# Tuning a Minibinder Against an FHA Domain

We start with a 77-residue helical minibinder, set against an FHA domain-containing protein from Myxococcota.

Target: MMPLPGGASRATLSGPTGIFTVHPGVEVRAGRDGATCMIALSEPRVSGTHASLKLEAGQLFVRDEGSNNGTYVNGQRTAAAVWTPVPPGASLRFGPVEFSVRLE

Starting design: NILRRRLTRRERRMIRIVERLMLRRMRRYGLPGPGYTREMDYMVYFFYFMMKYMGIPARQARRYFLVYWRANRRRLQ

Computed backbone of the complex, before any changes:
Amino acid sequence: MMPLPGGASRATLSGPTGIFTVHPGVEVRAGRDGATCMIALSEPRVSGTHASLKLEAGQLFVRDEGSNNGTYVNGQRTAAAVWTPVPPGASLRFGPVEFSVRLE
Amino acid sequence: NILRRRLTRRERRMIRIVERLMLRRMRRYGLPGPGYTREMDYMVYFFYFMMKYMGIPARQARRYFLVYWRANRRRLQ
Repeated sequence: MMPLPGGASRATLSGPTGIFTVHPGVEVRAGRDGATCMIALSEPRVSGTHASLKLEAGQLFVRDEGSNNGTYVNGQRTAAAVWTPVPPGASLRFGPVEFSVRLE
Repeated sequence: NILRRRLTRRERRMIRIVERLMLRRMRRYGLPGPGYTREMDYMVYFFYFMMKYMGIPARQARRYFLVYWRANRRRLQ
């Protein structure tokens, strides 16, 4: 089910390095490269451009960008270059860095 | 340090373009909406367009956002 356009949705990633948000209609990157990644992760085992995130129709999605140590949703390694849904309350992990996800 | 100087004409033009893109995208999704922190909502979209369309790194985009927000928050809220 797709929420109506204009619905006030937001995804919050809460983890050891802080809290990040993903807003509708913007694709954000997560990774070590602070120049290109809005979600900047300083952990050496996270790739420079590790993953992308988007909030589309009220659903959070993650895409691994060919990372060395993988992207995991609820402990399951995602396929590279494929958008994988991240359900509310899921764990989302970039290499060793884990976040809990809340949708609002 | 742009926080302590006047913006150039080129910088002001860039910020106006980013503002237009940001506001159009936010309107498509009904933002700002109830229960949102208005500054954070604008900051996320401002950063997105600064980084993606203007090639401005995140640290500098934050500096431009601070200048933009101080000048515009009353009008936007």

Every binding verdict here is computed from predicted structures, and nothing is measured.

The binder's second helix supplies most of the interface. Asp41 forms a salt bridge with target Arg10 and a hydrogen bond with target His23, against which Val44 also rests. Tyr45 lies against target His23 and Val26 and hydrogen-bonds to the backbone of target Pro24. Further along, Phe47 meets target Met38, Tyr48 covers target Val26 and Glu27, and Met51 touches target Thr36. Arg25 and Tyr29, in the first helix, and Pro57, in a loop, flank this patch.

Each mutant is made from the best design so far, the reference, and compared with it. Substitutions are always in the binder.

## 1. Gly30Ser/Met51Val

Q: If Gly30Ser/Met51Val were built, would it outbind the reference?

A: Probably not; it is predicted to fall short. Loop residue Gly30 has no lasting target contact, while Met51 reaches target Thr36. The mutant has no reliable placement, perhaps because valine is too short or serine restricts the loop.

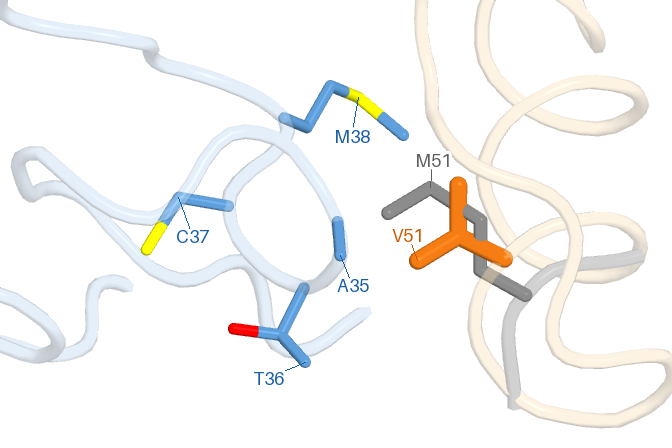
Met51Val, with the old side chain gray, the new one orange, and target Ala35, Thr36, Cys37 and Met38 blue. Here and below, any dashes link polar atoms that lie close in one sampled model; some don't hold up in repeat predictions, and the text doesn't count them.

## 2. Arg25Gln/Leu31Tyr

Q: In which direction does Arg25Gln/Leu31Tyr push binding?

A: Downward, by prediction. Arg25 hydrogen-bonds to the backbone of target Gly25, and loop residue Leu31 grazes target His23 and Pro24. Glutamine may lack arginine's reach, but the mutant's position is too uncertain to tell.

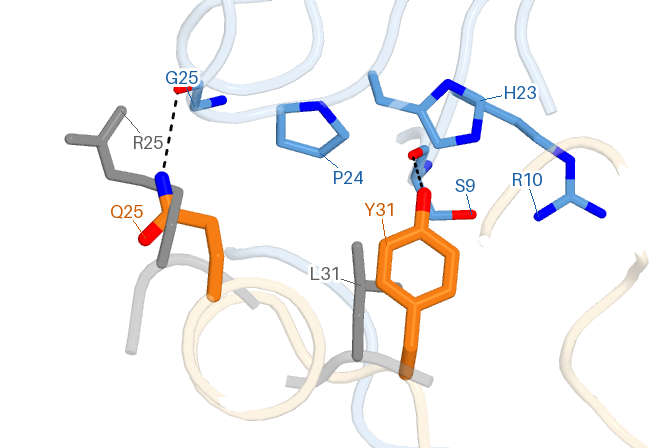
Arg25Gln/Leu31Tyr with target Arg10, His23, Pro24 and Gly25.

## 3. Ala58Glu

Q: What is the verdict on Ala58Glu: tighter, looser or the same?

A: Much looser, as modelled. Ala58, in the third helix, brushes target Gly34 and Ala35. With glutamate no convincing complex emerges, suggesting that a larger, charged group fits poorly so near this target loop.

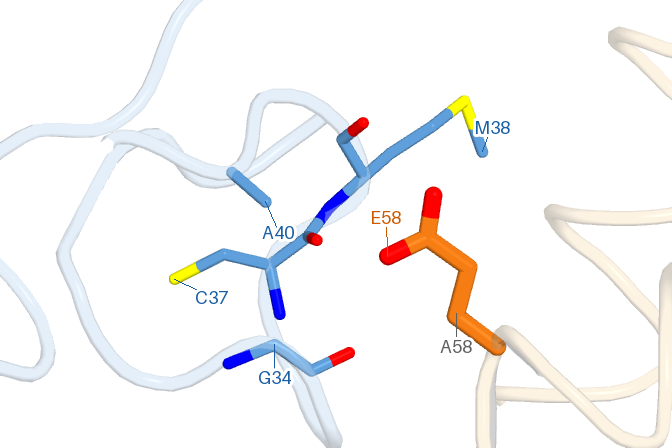
Ala58Glu, laid onto the reference's pose, with target Gly34, Cys37, Met38 and Ala40.

## 4. Arg28Ile/Tyr45Trp

Q: Would Arg28Ile/Tyr45Trp beat the reference?

A: Probably not; it is computed to fall far short, with no dependable docking. Arg28, in the first helix, has no regular target partner, whereas Tyr45 both packs and hydrogen-bonds. Tryptophan's bulk and missing hydroxyl are plausible causes, though neither substitution is tested alone.

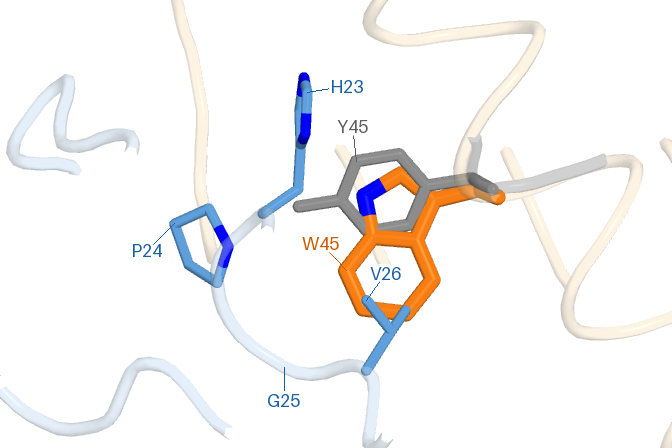
Tyr45Trp, overlaid on the reference's pose, with target His23 through Val26.

## 5. Arg25Phe/Met51Phe

Q: Which way does Arg25Phe/Met51Phe move binding?

A: Sharply downward in the prediction, leaving the binding mode unclear. Phenylalanine cannot reproduce arginine's hydrogen bond to target Gly25, and a rigid ring may fit less easily than methionine beside target Thr36.

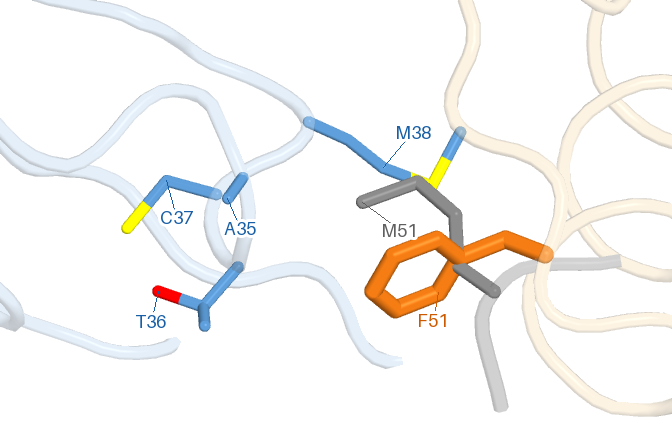
Met51Phe with target Ala35 through Met38.

## 6. Asp41His/Ala58Lys

Q: Is Asp41His/Ala58Lys tighter, looser or the same?

A: Far looser, the calculation says, and without a credible pose. Histidine removes the negative charge that pairs with target Arg10, while lysine puts a long chain near target Gly34 and Ala35. Either could be responsible.

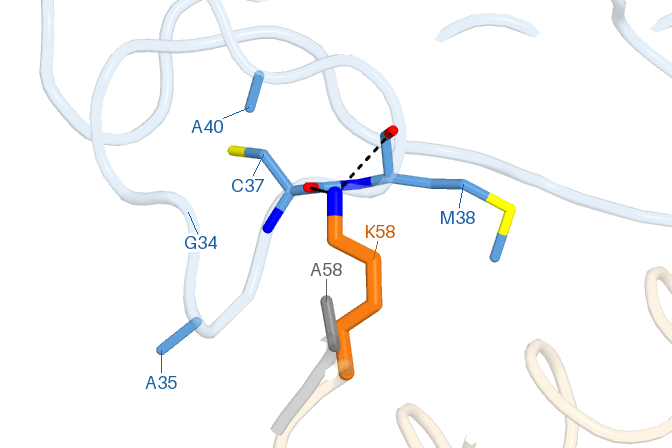
Ala58Lys with target Gly34, Ala35, Cys37 and Met38.

## 7. Tyr48Asn/Pro57Lys

Q: Suppose we build Tyr48Asn/Pro57Lys: does it outdo the reference?

A: Probably not; weaker binding is expected. Polar asparagine may be a poor partner for target Val26, and replacing Pro57, which rests on target Ala35, may slacken the binder's loop. The new contacts cannot be read reliably.

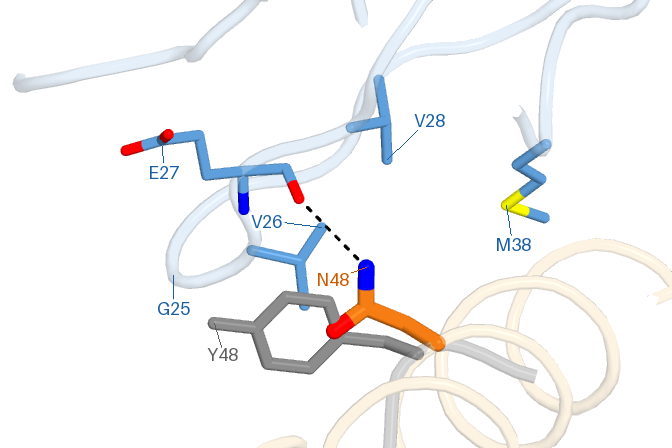
Tyr48Asn with target Val26, Glu27, Val28 and Met38.

## 8. Met51Gln

Q: Where does Met51Gln send binding?

A: Steeply downward, as computed, and the binder finds no clear seat. Glutamine is about as long as methionine, so its polarity is the likelier problem, whether beside target Thr36 or within the binder's own packing.

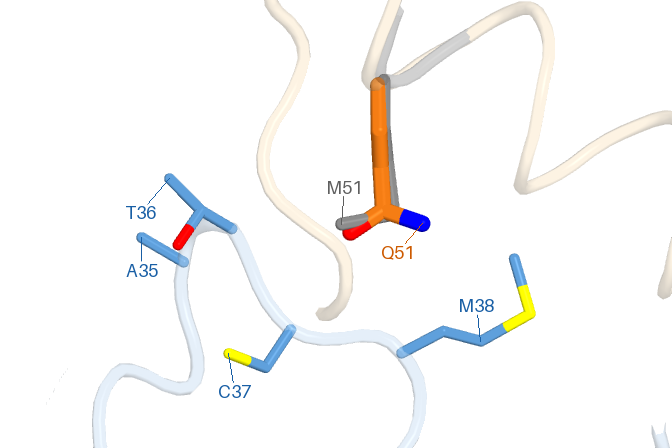
Met51Gln, superimposed on the reference's pose, with target Ala35 through Met38.

## 9. Tyr29Leu/Pro34Phe

Q: Tighter, looser or unchanged with Tyr29Leu/Pro34Phe?

A: Much looser, by prediction, with placement in doubt. Tyr29 lies against target Pro24 and Gly25, and leucine may miss the fit of an aromatic ring on proline. Pro34 has no persistent target contact but could shape the binder's loop.

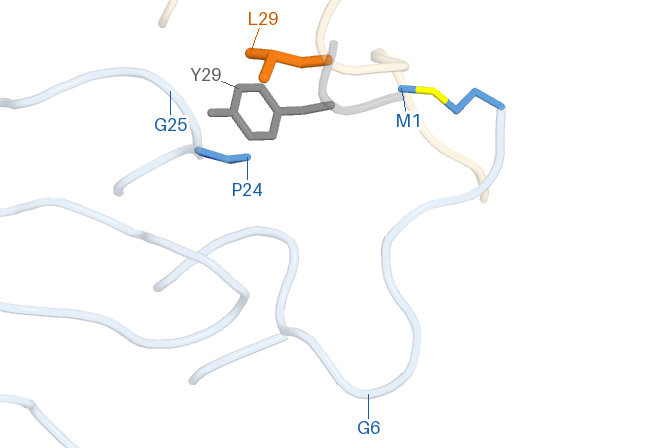
Tyr29Leu with target Met1, Gly6, Pro24 and Gly25.

## 10. Pro32Leu

Q: Would Pro32Leu, once built, bind better than the reference?

A: Most likely yes, according to the prediction. Neither residue at this loop position keeps contact with the target. Elsewhere, binder Arg38 comes to lie against target Arg10, and Tyr48 leaves target Glu27. Removing proline may let the loop settle differently. This mutant becomes the reference.

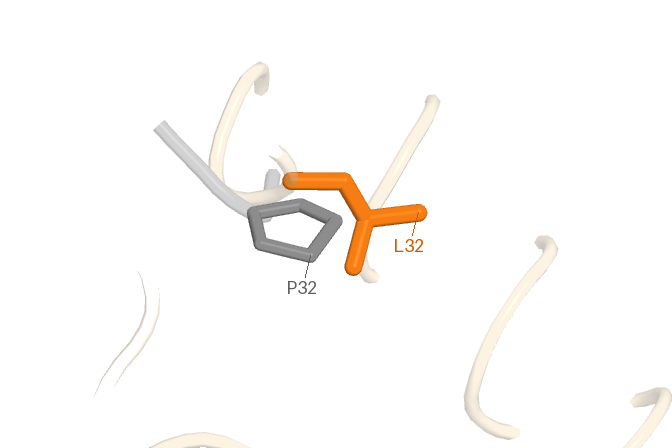
Pro32Leu, with no target residue close enough to draw.

## 11. Tyr36Ile/Arg59Asn

Q: In which direction does Tyr36Ile/Arg59Asn shift binding?

A: Upward, as modelled. Loop position 36 keeps its backbone hydrogen bond to target Arg10, while position 59, in the third helix, gives up a faint touch on target Gly34. These contacts do not explain the gain. Both substitutions are carried forward.

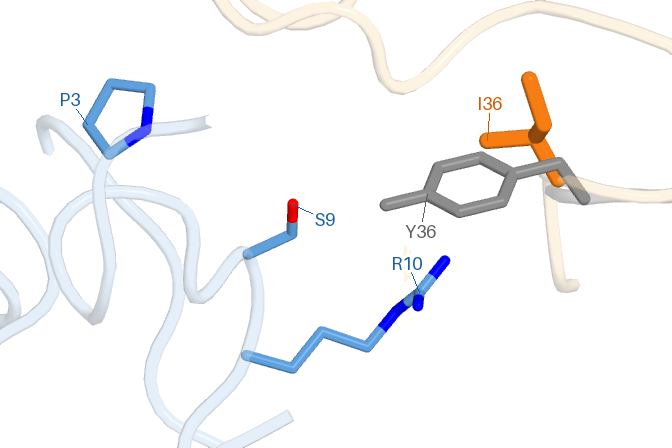
Tyr36Ile with target Pro3, Ser9 and Arg10.

## 12. Tyr45Leu/Tyr48Gln

Q: Your verdict on Tyr45Leu/Tyr48Gln: tighter, looser or the same?

A: Far looser in the calculation, with no trustworthy arrangement. Both tyrosines lean on target Val26. Leucine cannot supply Tyr45's hydrogen bond to target Pro24, and glutamine brings an amide to a nonpolar contact, so both may contribute.

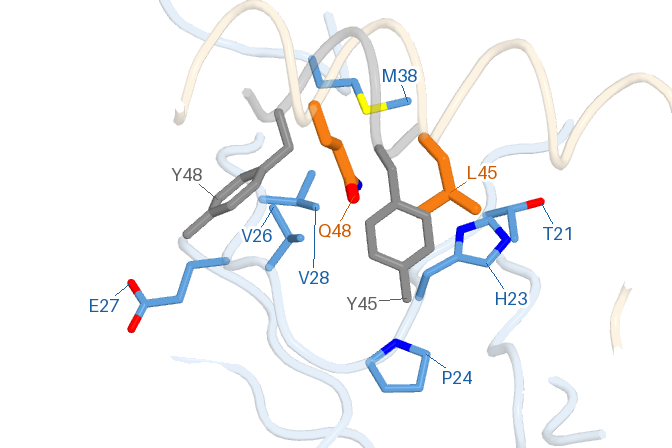
Tyr45Leu/Tyr48Gln with target His23, Pro24, Val26 and Glu27.

## 13. Asp41Glu

Q: If we made Asp41Glu, would it surpass the reference?

A: Probably not; it is predicted to trail badly, with no well-defined complex. The charge is unchanged and the chain only one carbon longer. Engaging target Arg10 and His23 together apparently depends on aspartate's exact reach.

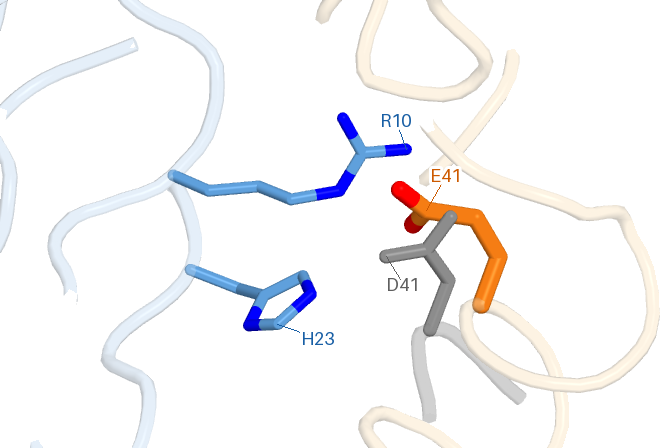
Asp41Glu, laid onto the reference's pose, with target Arg10 and His23.

## 14. Arg25Ser/Val44Gln

Q: Which way does Arg25Ser/Val44Gln push binding?

A: Strongly downward, by prediction. Where valine simply rests on target His23, Gln44 hydrogen-bonds to the backbone of target Thr21 and His23 and packs more widely, and binder Met43 reaches target Met38. However, Ser25 loses the hydrogen bond to target Gly25, Ile36 and Arg38 let go of target Arg10, and Arg38's salt bridge with target Glu104 breaks. The new contacts seem not to repay those losses.

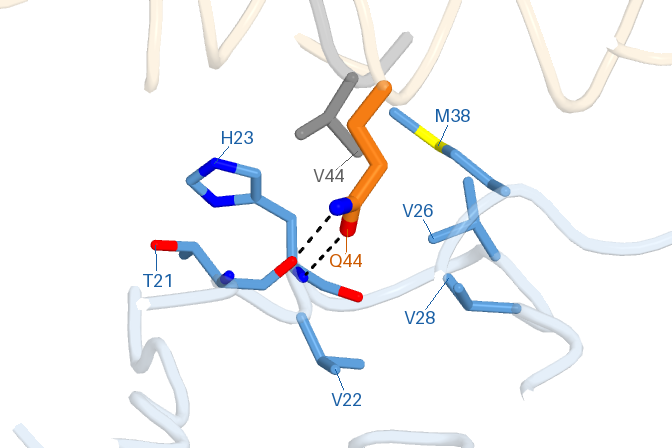
Val44Gln with target Thr21, Val22, His23, Val26, Val28 and Met38.

## 15. Asn59Phe

Q: Does Asn59Phe make binding tighter, looser or the same?

A: About the same, as computed. Neither side chain steadily engages the target, so the ring presumably has nothing to grip. The reference keeps Asn59.

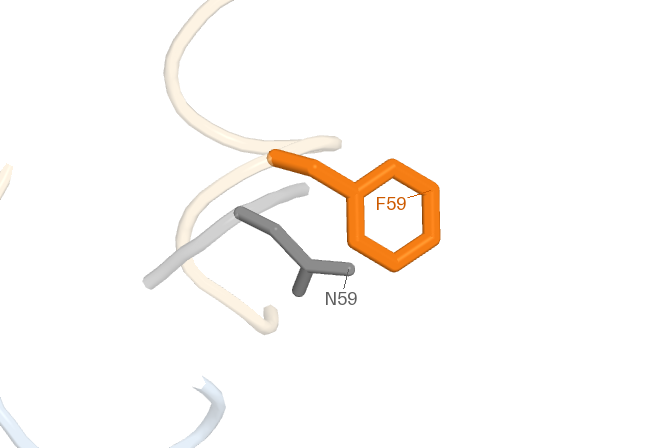
Asn59Phe, with no target residue near enough to show.

## 16. Phe47Met/Tyr48Ala

Q: Assuming Phe47Met/Tyr48Ala were built, would it beat the reference?

A: Most likely yes; tighter binding is predicted. Met47 still meets target Met38, and Ala48 still touches target Val26. Val44 now also reaches target Met38, Arg62 hydrogen-bonds to that residue's backbone, and Asn59 bonds backbone to backbone with target Gly34. Met51 leaves target Thr36. Trimming the rings may let the helices settle closer, though the credit cannot be divided. This is the new reference.

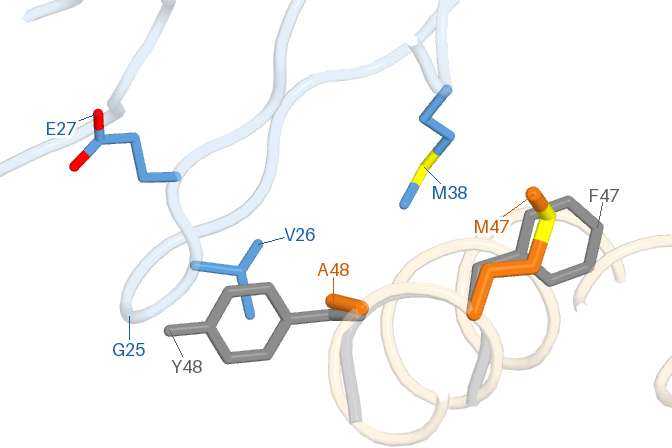
Phe47Met/Tyr48Ala with target Gly25, Val26, Glu27 and Met38.

## 17. Arg38Trp/Met40Asn

Q: Where does Arg38Trp/Met40Asn take binding?

A: Nowhere much; the prediction stays put. In the loop, Trp38 only grazes target Arg10 and forfeits the salt bridge to target Glu104, but it also removes a positive charge near that arginine. In the second helix, Asn40 trades packing against target Thr21 for a hydrogen bond. These effects may cancel, and neither substitution is kept.

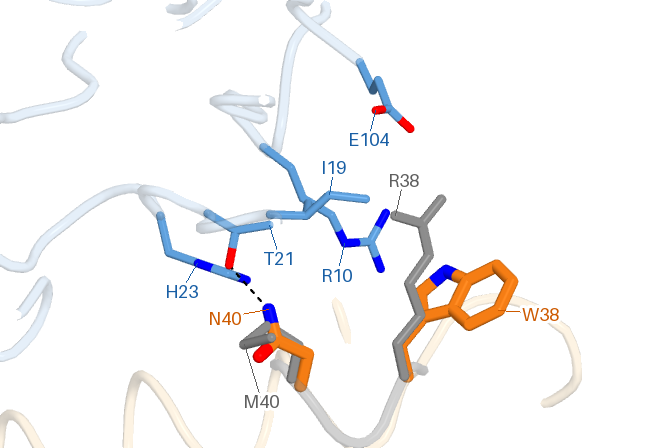
Arg38Trp/Met40Asn with target Arg10, Thr21 and Glu104.

## 18. Ile36Trp

Q: How does Ile36Trp come out: tighter, looser or the same?

A: Looser, as modelled. The backbone hydrogen bond to target Arg10 fades to a glancing touch, and binder Arg38 loses its salt bridge to target Glu104. Tyrosine and isoleucine both support that hydrogen bond, so tryptophan's greater bulk may displace the loop.

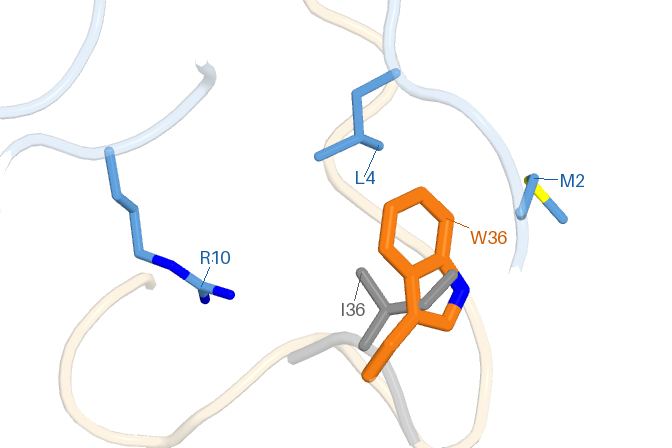
Ile36Trp with target Met2, Leu4 and Arg10.

## 19. Asn59Gln

Q: Would building Asn59Gln give a better binder than the reference?

A: Probably not; they are expected to be even. Glutamine keeps both the packing and the backbone hydrogen bond with target Gly34, as suits a contact made largely by the main chain. Asn59 stays.

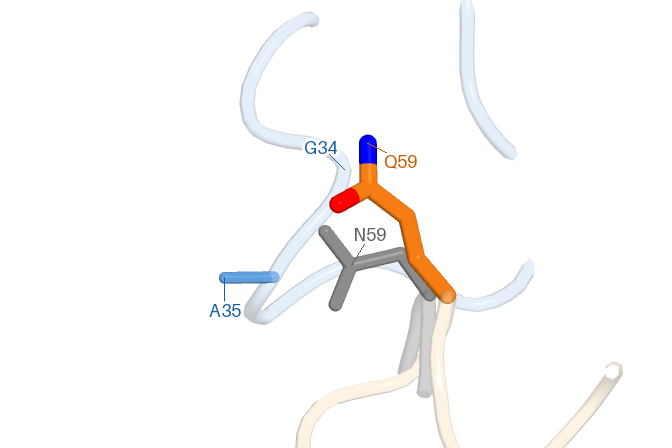
Asn59Gln with target Gly34 and Ala35.

## What the target wants

The best design is mutant 16, carrying Pro32Leu/Tyr36Ile/Phe47Met/Tyr48Ala/Arg59Asn. It is predicted to bind far better than the start, and its interface is modelled with confidence.

Final design: NILRRRLTRRERRMIRIVERLMLRRMRRYGLLGPGITREMDYMVYFMAFMMKYMGIPANQARRYFLVYWRANRRRLQ

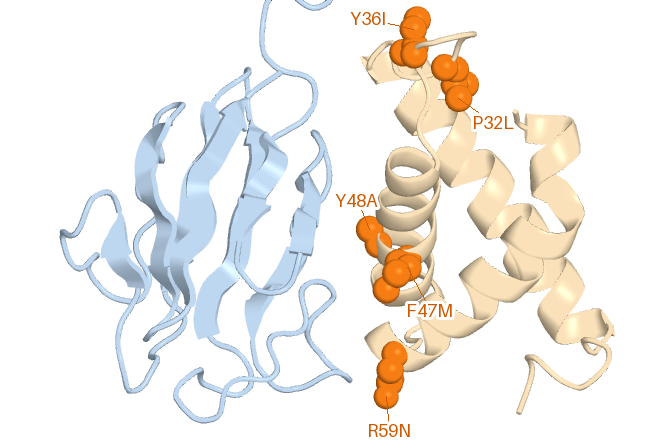
The final complex, with the target pale blue, the binder pale orange and side chains that differ from the start as orange spheres.

The predictions favor a second helix anchored by Asp41, whose short acidic side chain joins target Arg10 and His23, and by Tyr45, whose ring and hydroxyl suit the target loop from His23 to Val26. Nearby they favor modest nonpolar side chains: Val44 and Met47 against target Met38, and Ala48 against target Val26. Methionine is preferred at 51, although its role may be indirect.

Around this core, much of the modelled grip is on the target's backbone. Arg25 and Tyr29 hold the target's Pro24–Gly25 turn, while Pro57, Ala58, Asn59 and Arg62 line the target loop from Gly34 to Met38. Leu32 and Ile36 appear to suit the binder loop facing target Arg10, and position 59 tolerates varied side chains.

Single substitutions argue against glutamate at 41 or 58, glutamine at 51 and tryptophan at 36. Paired ones warn, less directly, against replacing Arg25, Tyr29 or Tyr45, or putting amides at 44 or 48. Overall, the predictions favor a close fit that preserves these hydrogen bonds and salt bridges over added bulk.